A binder at this site on the DUF4365 domain-containing protein from Pseudomonadota has to satisfy a mixed surface. Lysines and aspartates lie among small nonpolar patches and exposed strand backbone, so covering the greasy parts risks burying a charge or a hydrogen-bonding group without a partner. All structures and outcomes here came from computer prediction, and none from the bench.

Target sequence: MDPQKQKEQFQYAYVCALAAHAGLNRGSFDVDDDSIDITFQAKGNFGSGRLRSPMIQVQLKCSSQQMIADDVIKFPLKIKNYNDLRGDDVVVPRYLAVLLVPDDLEEWIAHNEDHIALFKSCHWLSLRDYGPTDNQTTVTVDVPLSQRLTSKTLWQMMDRASAGESL

Starting minibinder, 63 residues: GKKIKVELVKKIGGNEVLVSLEFDEETESVEFKQENPDVELTDEDFYELVDELADKLKEKKNQ

A model of the two together, with the target as the first chain:
Amino acid sequence: MDPQKQKEQFQYAYVCALAAHAGLNRGSFDVDDDSIDITFQAKGNFGSGRLRSPMIQVQLKCSSQQMIADDVIKFPLKIKNYNDLRGDDVVVPRYLAVLLVPDDLEEWIAHNEDHIALFKSCHWLSLRDYGPTDNQTTVTVDVPLSQRLTSKTLWQMMDRASAGESL
Amino acid sequence: GKKIKVELVKKIGGNEVLVSLEFDEETESVEFKQENPDVELTDEDFYELVDELADKLKEKKNQ
């Protein structure tokens, strides 16, 4: 497996572990037009909203720490991915999730006697309020480090989706 | 410096792709540019190039 594919598989497993802990089901698409796409679904009554079986979509990207400035990840998105994530005119709320990994593959997982640690942290952004752009190829977005993706955050995203909203 | 720019050229599908990443230390902005945008990149190729440029940026910051 080449190193870029290793990163993609690692971030997928990372977010799936969070979702499993939050009690969310994973959905799938019939067509794979993106490098990584995950849909999560709650079954039946979930959260505080009136909508049953809410769903969220999370696009996964990986970044090194070199792209961090002033407590945000400065992340270049391909224009297609930016347009797929932005706007409030979608049925299923969409999020960007950026996993920060160590440069050294051996540091991605620490093995301890009674637990493992997956490094480093995952951060989310909603582009719901973002507009169209004249950019031709890329849009750089700011992903706040304070917006940490955890199993609690995934649960809260799904709770907001049960009300037809984003987090 | 105030701005740090890194570049690379990579051959993808028989085409040379020239890309750059520029970090402005004053504004803390990051900008990716592809000098030959007519060469369409897959998502996989695009983000691999971003990752390689980020590694180059780290090396230049450590100099």
């Amino acid at each position: 497996m080449d190193p870029q594919k290793q990163k993609e598989q690692f971030q997928y497993a990372y977010v799936c572990a969070l979702a499993a802990h939050a009690g969310l089901n994973r959905g799938s698409f019939d067509v794979d037009d993106d490098s990584i796409d995950i849909t999560f679904q709650a079954k039946g009554n979930f959260g505080s909203g009136r909508l049953r079986s809410p769903m969220i979509q999370v696009q996964l990207k990986c970044s090194s720490q070199q792209m961090i400035a002033d407590d945000v990840i400065k992340f270049p998105l391909k224009i297609k991915n930016y347009n797929d994530l932005r706007g409030d005119d979608v049925v299923v709320p969409r999020y960007l999730a950026v996993l920060l990994v160590p440069d050294d593959l051996e540091e991605w997982i620490a093995h301890n006697e009674d637990h493992i640690a997956l490094f480093k942290s995952c951060h989310w952004l909603s582009l719901r309020d973002y507009g169209p752009t004249d950019n031709q190829t890329t849009v750089t977005v700011d992903v706040p480090l304070s917006q940490r993706l955890t199993s609690k955050t995934l649960w809260q995203m799904m709770d907001r989706a049960s009300a037809g909203e984003s987090l | 410096g105030k701005k740090i720019k890194v570049e690379l050229v990579k051959k993808i599908g028989g085409n040379e792709v020239l890309v750059s990443l520029e970090f402005d230390e004053e504004t803390e902005s990051v900008e990716f540019k592809q000098e030959n945008p007519d060469v369409e990149l897959t998502d996989e190729d695009f983000y691999e190039l971003v990752d390689e440029l980020a590694d180059k940026l780290k090396e230049k910051k450590n100099q």

In the starting model, the binder's third strand made backbone hydrogen bonds to target K74, T138 and T140, while its helix lay across target P76, L77 and K78. Each mutant was compared with its parent, the best design up to that point.

## Mutant 1: E28K and K58R

With E28K in the third strand and K58R in the helix, predicted affinity rose. Binder E28 had sat near the like charge of target D70. Lysine removed that pairing while keeping the contact with A69 and the backbone hydrogen bond to K74. Binder K58 had only grazed target Q66 and D103, whereas arginine formed a salt bridge with D103. Either swap could have helped, and both were carried forward.

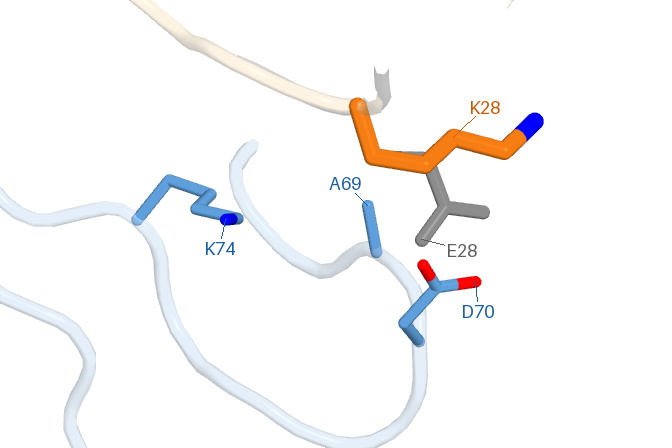
E28K beside target A69, D70 and K74, with the old side chain gray, the new one orange and target residues blue. These views use one predicted model apiece and draw its polar contacts as dashes; the text follows the consensus of the predictions, so the two can differ.

## Mutant 2: L41K and F46R

Swapping in L41K and F46R sent the mutant far below the parent, and the model could not place it reliably. Binder L41, in a loop, had made a backbone hydrogen bond to target K78, and F46, in the helix, had rested against L77, K78 and T138. Adding positive charges near K78 while removing a nonpolar ring was a plausible cause.

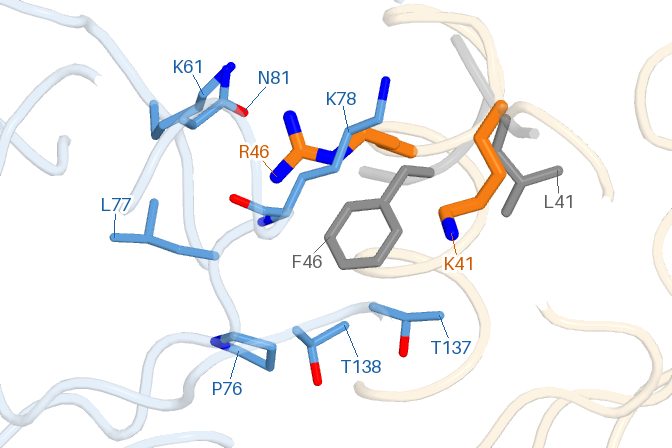
F46R and L41K overlaid on the parent's pose, near target P76, L77, K78 and T138.

## Mutant 3: F46L and D55S

The helix swaps F46L and D55S lowered predicted affinity sharply, leaving no dependable pose. Binder D55 had lacked a consistent target contact, so suspicion fell on position 46. Leucine is hydrophobic but may not have replaced the ring's broad face against target L77, K78 and T138.

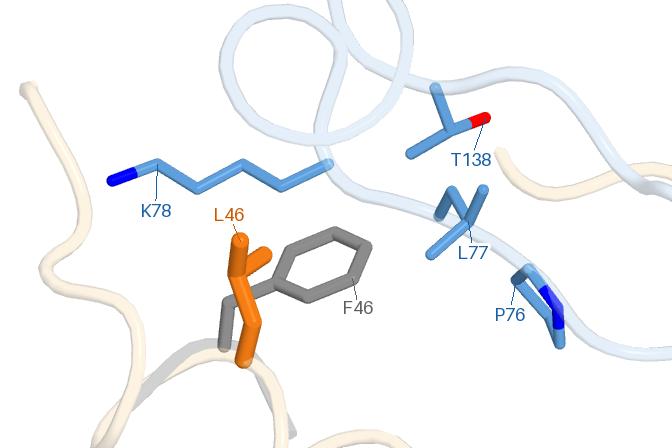
F46L overlaid on the parent's pose, with target P76, L77, K78 and T138.

## Mutant 4: P37E and D43M

P37E with D43M scored far below the parent, and its placement was uncertain. Binder P37, in a loop, had only brushed target T137, but D43, in the helix, had made a salt bridge to K78 and a hydrogen bond to N81. Methionine cannot reproduce that polar pairing, though losing the proline could also have loosened the loop.

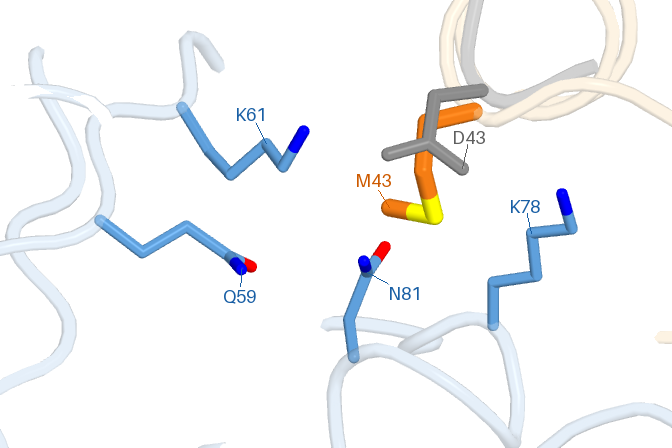
D43M overlaid on the parent's pose, near target K61, K78 and N81.

## Mutant 5: F46Y and R58K

Predicted affinity rose with F46Y and the reversion R58K. Binder Y46 kept the ring's contacts with target L77, K78 and T138, added P76, and hydrogen-bonded to T138 and the P76 backbone. Binder K58 retained the D103 salt bridge, while F32 lost its backbone hydrogen bond to T138. The tyrosine hydroxyl was the likelier source of the gain, though it was not tested alone. This mutant became the parent.

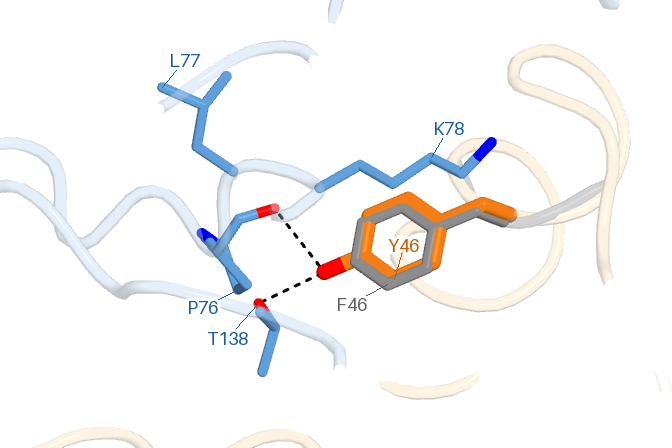
F46Y among target P76, L77, K78 and T138.

## Mutant 6: E44N and Y46V

E44N and Y46V, both in the helix, brought a steep fall in predicted affinity. Binder N44 still touched target Q4 and escaped the like charge of D2, but gave up the K5 salt bridge. V46 reached only K78, losing the tyrosine's other contacts and hydrogen bonds. New contacts from binder F32 to target T137 and binder D51 to target Q65 apparently could not compensate.

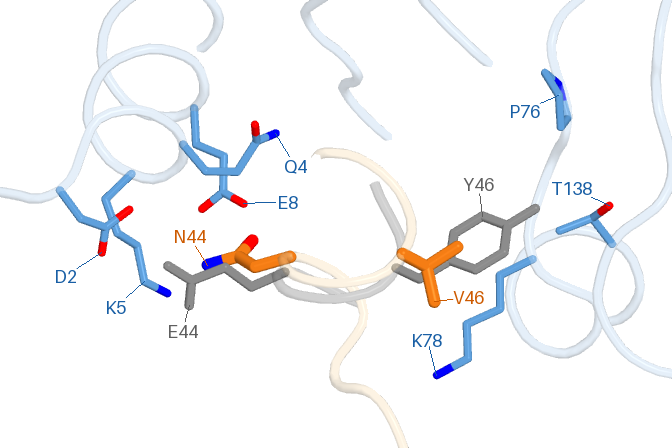
Y46V and E44N with target D2, Q4, K5, P76, K78 and T138.

## Mutant 7: D51S

The single helix swap D51S scored above the parent and was kept. Binder D51 had made a salt bridge to target K7 and a hydrogen bond to S63, whereas serine only skimmed Q4 and K7. Binder K58 gained contact with target Q66, but Y47, A54 and L57 lost theirs with target L77, Q65 and M67, respectively. These contacts did not explain the gain. Perhaps stripping water from the aspartate cost more than its bonds repaid.

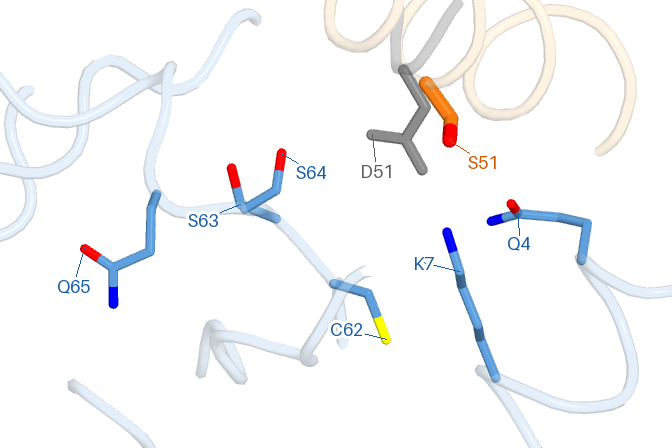
D51S near target Q4, K7 and S63.

## Mutant 8: Y46S

Y46S alone cut predicted affinity heavily, and no trustworthy pose emerged. Serine kept a hydroxyl but lacked the ring that had covered target P76, L77, K78 and T138 and carried that hydroxyl to its partners. This isolated the importance of binder position 46.

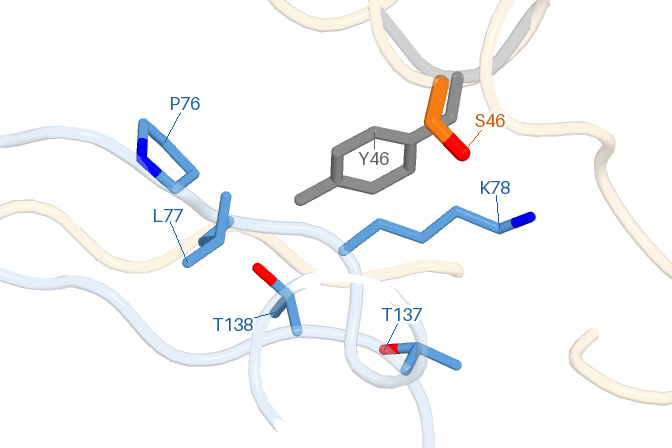
Y46S overlaid on the parent's pose, facing target P76, L77, K78 and T138.

## Mutant 9: Y46M and D55F

The mutant carrying Y46M and D55F fell far below the parent and could not be positioned with confidence. Removing binder D55 took a like charge away from target D103, although the phenylalanine may have brought its own cost. Methionine offered neither the flat ring nor the hydroxyl that binder Y46 had presented to target P76 and T138.

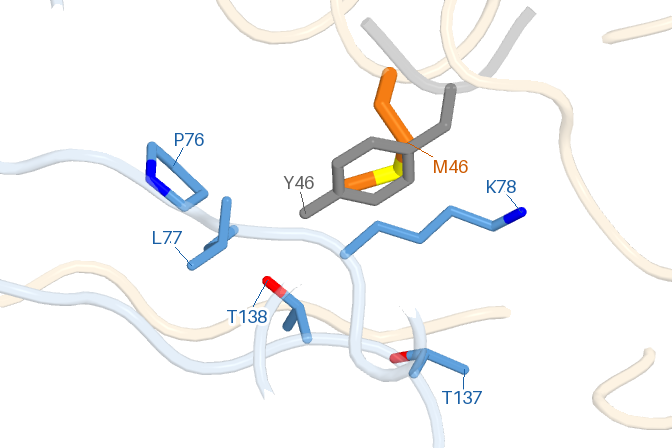
Y46M overlaid on the parent's pose, beside target P76, L77, K78 and T138.

## Mutant 10: V30F

Predicted affinity fell with V30F, in the third strand. Phenylalanine kept valine's contact with target K74 and reached M67, but the backbone hydrogen bond to T140 disappeared, as did the one from binder K28 to target K74. The larger side chain probably pushed the strand away from its backbone partners.

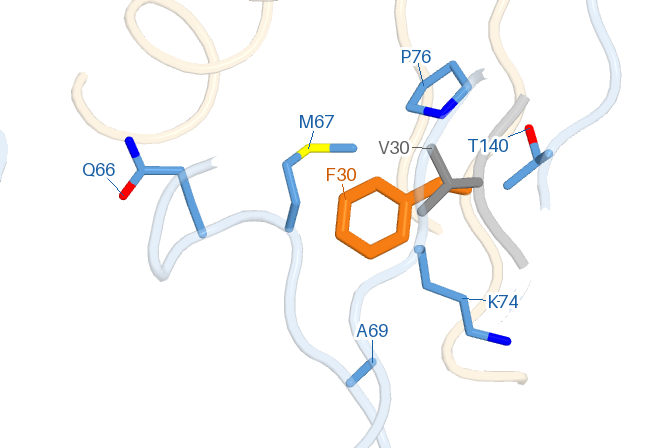
V30F near target M67, K74 and T140.

## Mutant 11: K28E and P37E

K28E together with P37E scored below the parent. Binder E28 kept the backbone hydrogen bond to target K74, but lost contact with A69 and again faced the negative D70. Binder E37 gained a hydrogen bond to target T137, which proline had hardly touched. The result agreed with mutant 1 in suggesting that an acid suited position 28 poorly, though neither tested it alone.

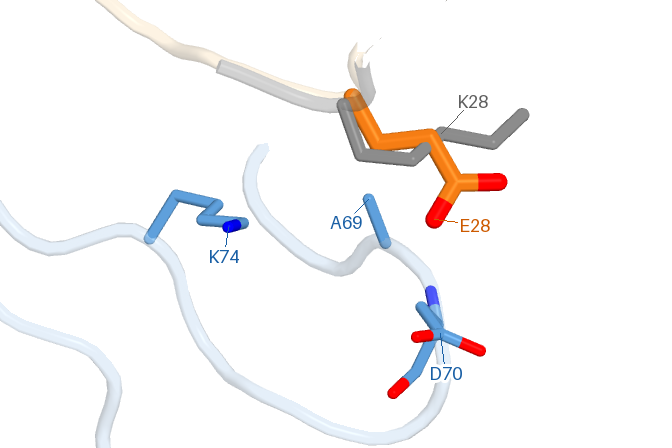
K28E beside target A69, D70 and K74.

## Mutant 12: F23Y and E31H

After F23Y in the second strand and E31H in the third, predicted affinity dropped a long way. Binder F23 had leaned on target A69, which tyrosine scarcely reached, and H31 lost glutamate's faint contact with T140. A hydroxyl may have suited the nonpolar spot poorly, but these small changes did not account for so large a fall.

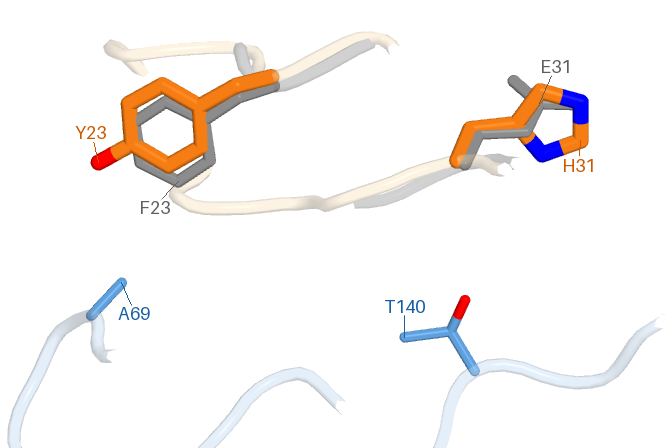
F23Y and E31H with target A69 and T140.

## Mutant 13: A54P

A54P scored far below the parent, with no settled pose. Binder A54 had nestled against target Q66 and M67 and made a backbone hydrogen bond to Q66. Proline lacks an amide hydrogen and tends to kink helices, so it probably distorted this stretch.

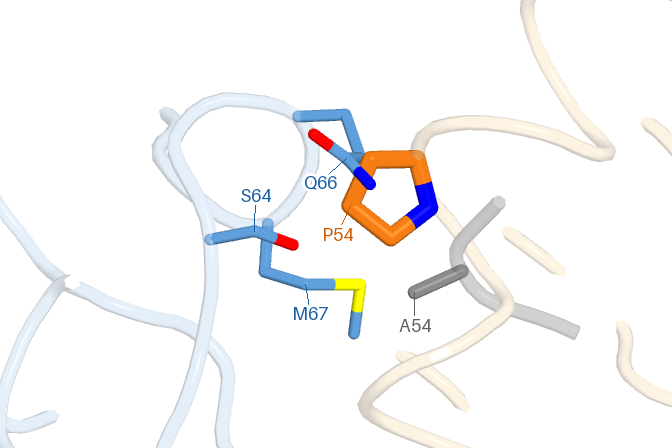
A54P overlaid on the parent's pose, near target S64, Q66 and M67.

## Mutant 14: L21V and K58R

A large fall in predicted affinity followed L21V and K58R. Binder R58 kept lysine's contacts with target Q66 and D103, including the salt bridge. In the second strand, V21 lost leucine's hold on target M67. Binder F23 also left target A69, and binder K28 and V30 lost their backbone hydrogen bonds, while the binder gained contacts with target Q136 and T137. Since arginine had been tolerated earlier, the shorter valine probably let the sheet shift.

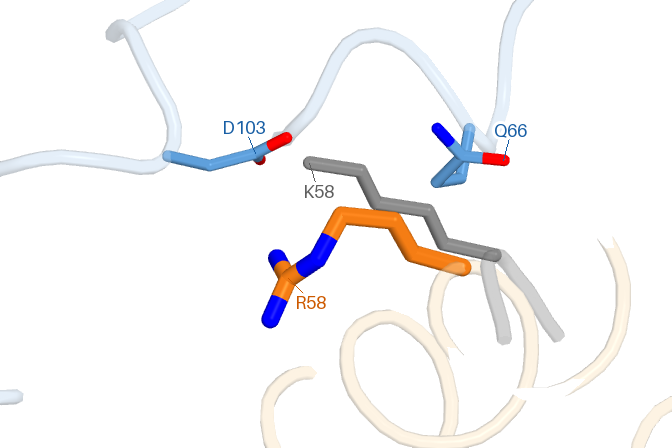
K58R with target Q66 and D103.

## Mutant 15: F23K and D43V

F23K with D43V ended far below the parent, and the model found no reliable arrangement. Lysine put a charge where binder F23 had covered target A69, and valine could not replace the bonds from binder D43 to target K78 and N81. Either loss might have been enough.

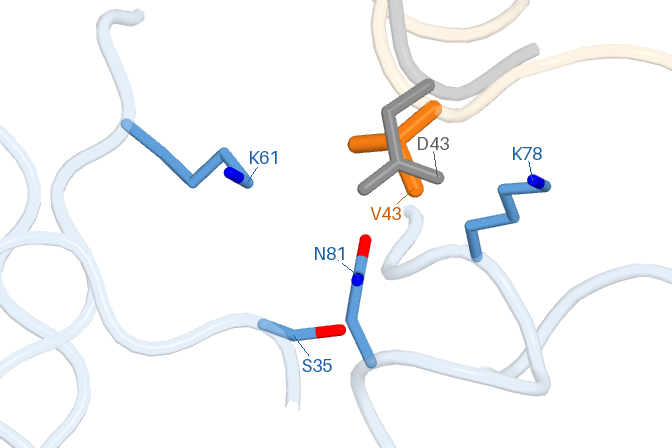
D43V overlaid on the parent's pose, near target K61, K78 and N81.

## Mutant 16: L41T and D55E

L41T and D55E reduced predicted affinity greatly. Binder T41 kept the backbone hydrogen bond to target K78, and E55 no longer sat near D103, just grazing Q66. Binder Y46 lost contact with target P76, while Y47 regained L77. The helix may have shifted, but the contacts left the size of the fall unexplained.

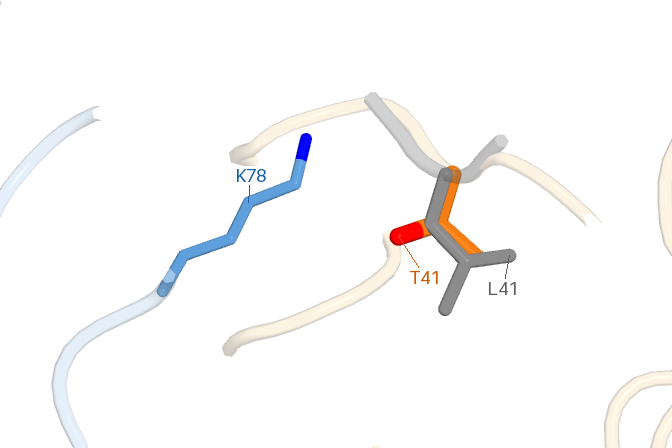
L41T beside target K78.

## What the predictions favored

Mutant 7 was the best design overall. Carrying E28K, F46Y and D51S, it scored far above the start and had a confidently modelled interface.

Final sequence: GKKIKVELVKKIGGNEVLVSLEFDEETKSVEFKQENPDVELTDEDYYELVSELADKLKEKKNQ

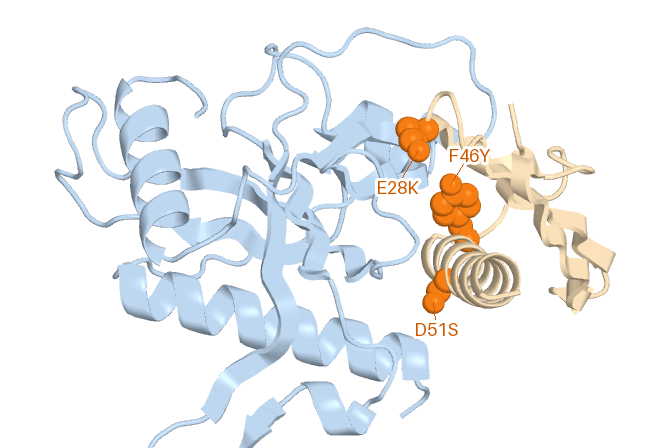
The final complex, with the target pale blue, the binder pale orange and side chains that differ from the start as orange spheres.

The predictions favored an aromatic ring at binder position 46, preferably a tyrosine that covered target P76 to K78 and hydrogen-bonded to T138 and the P76 backbone. Every mutant without a ring there scored far lower. Around it, binder D43 and E44 supplied acids for target K78 and K5. Binder Y47, never varied, lay against target K61, F75, K78 and N81.

Along the sheet, the better designs kept nonpolar L21 and F23 against target M67 and A69, and a compact V30 that preserved the backbone bonds to target K74 and T140. They placed positive side chains at binder 28 and 58, near target D70 and D103, although support for these and for several other positions came only from paired swaps. At binder 51, a small neutral serine was preferred to a salt-bridging aspartate. The predictions argued against bulk at 30, proline at 54, an acid at 28 and nonpolar replacements at 43.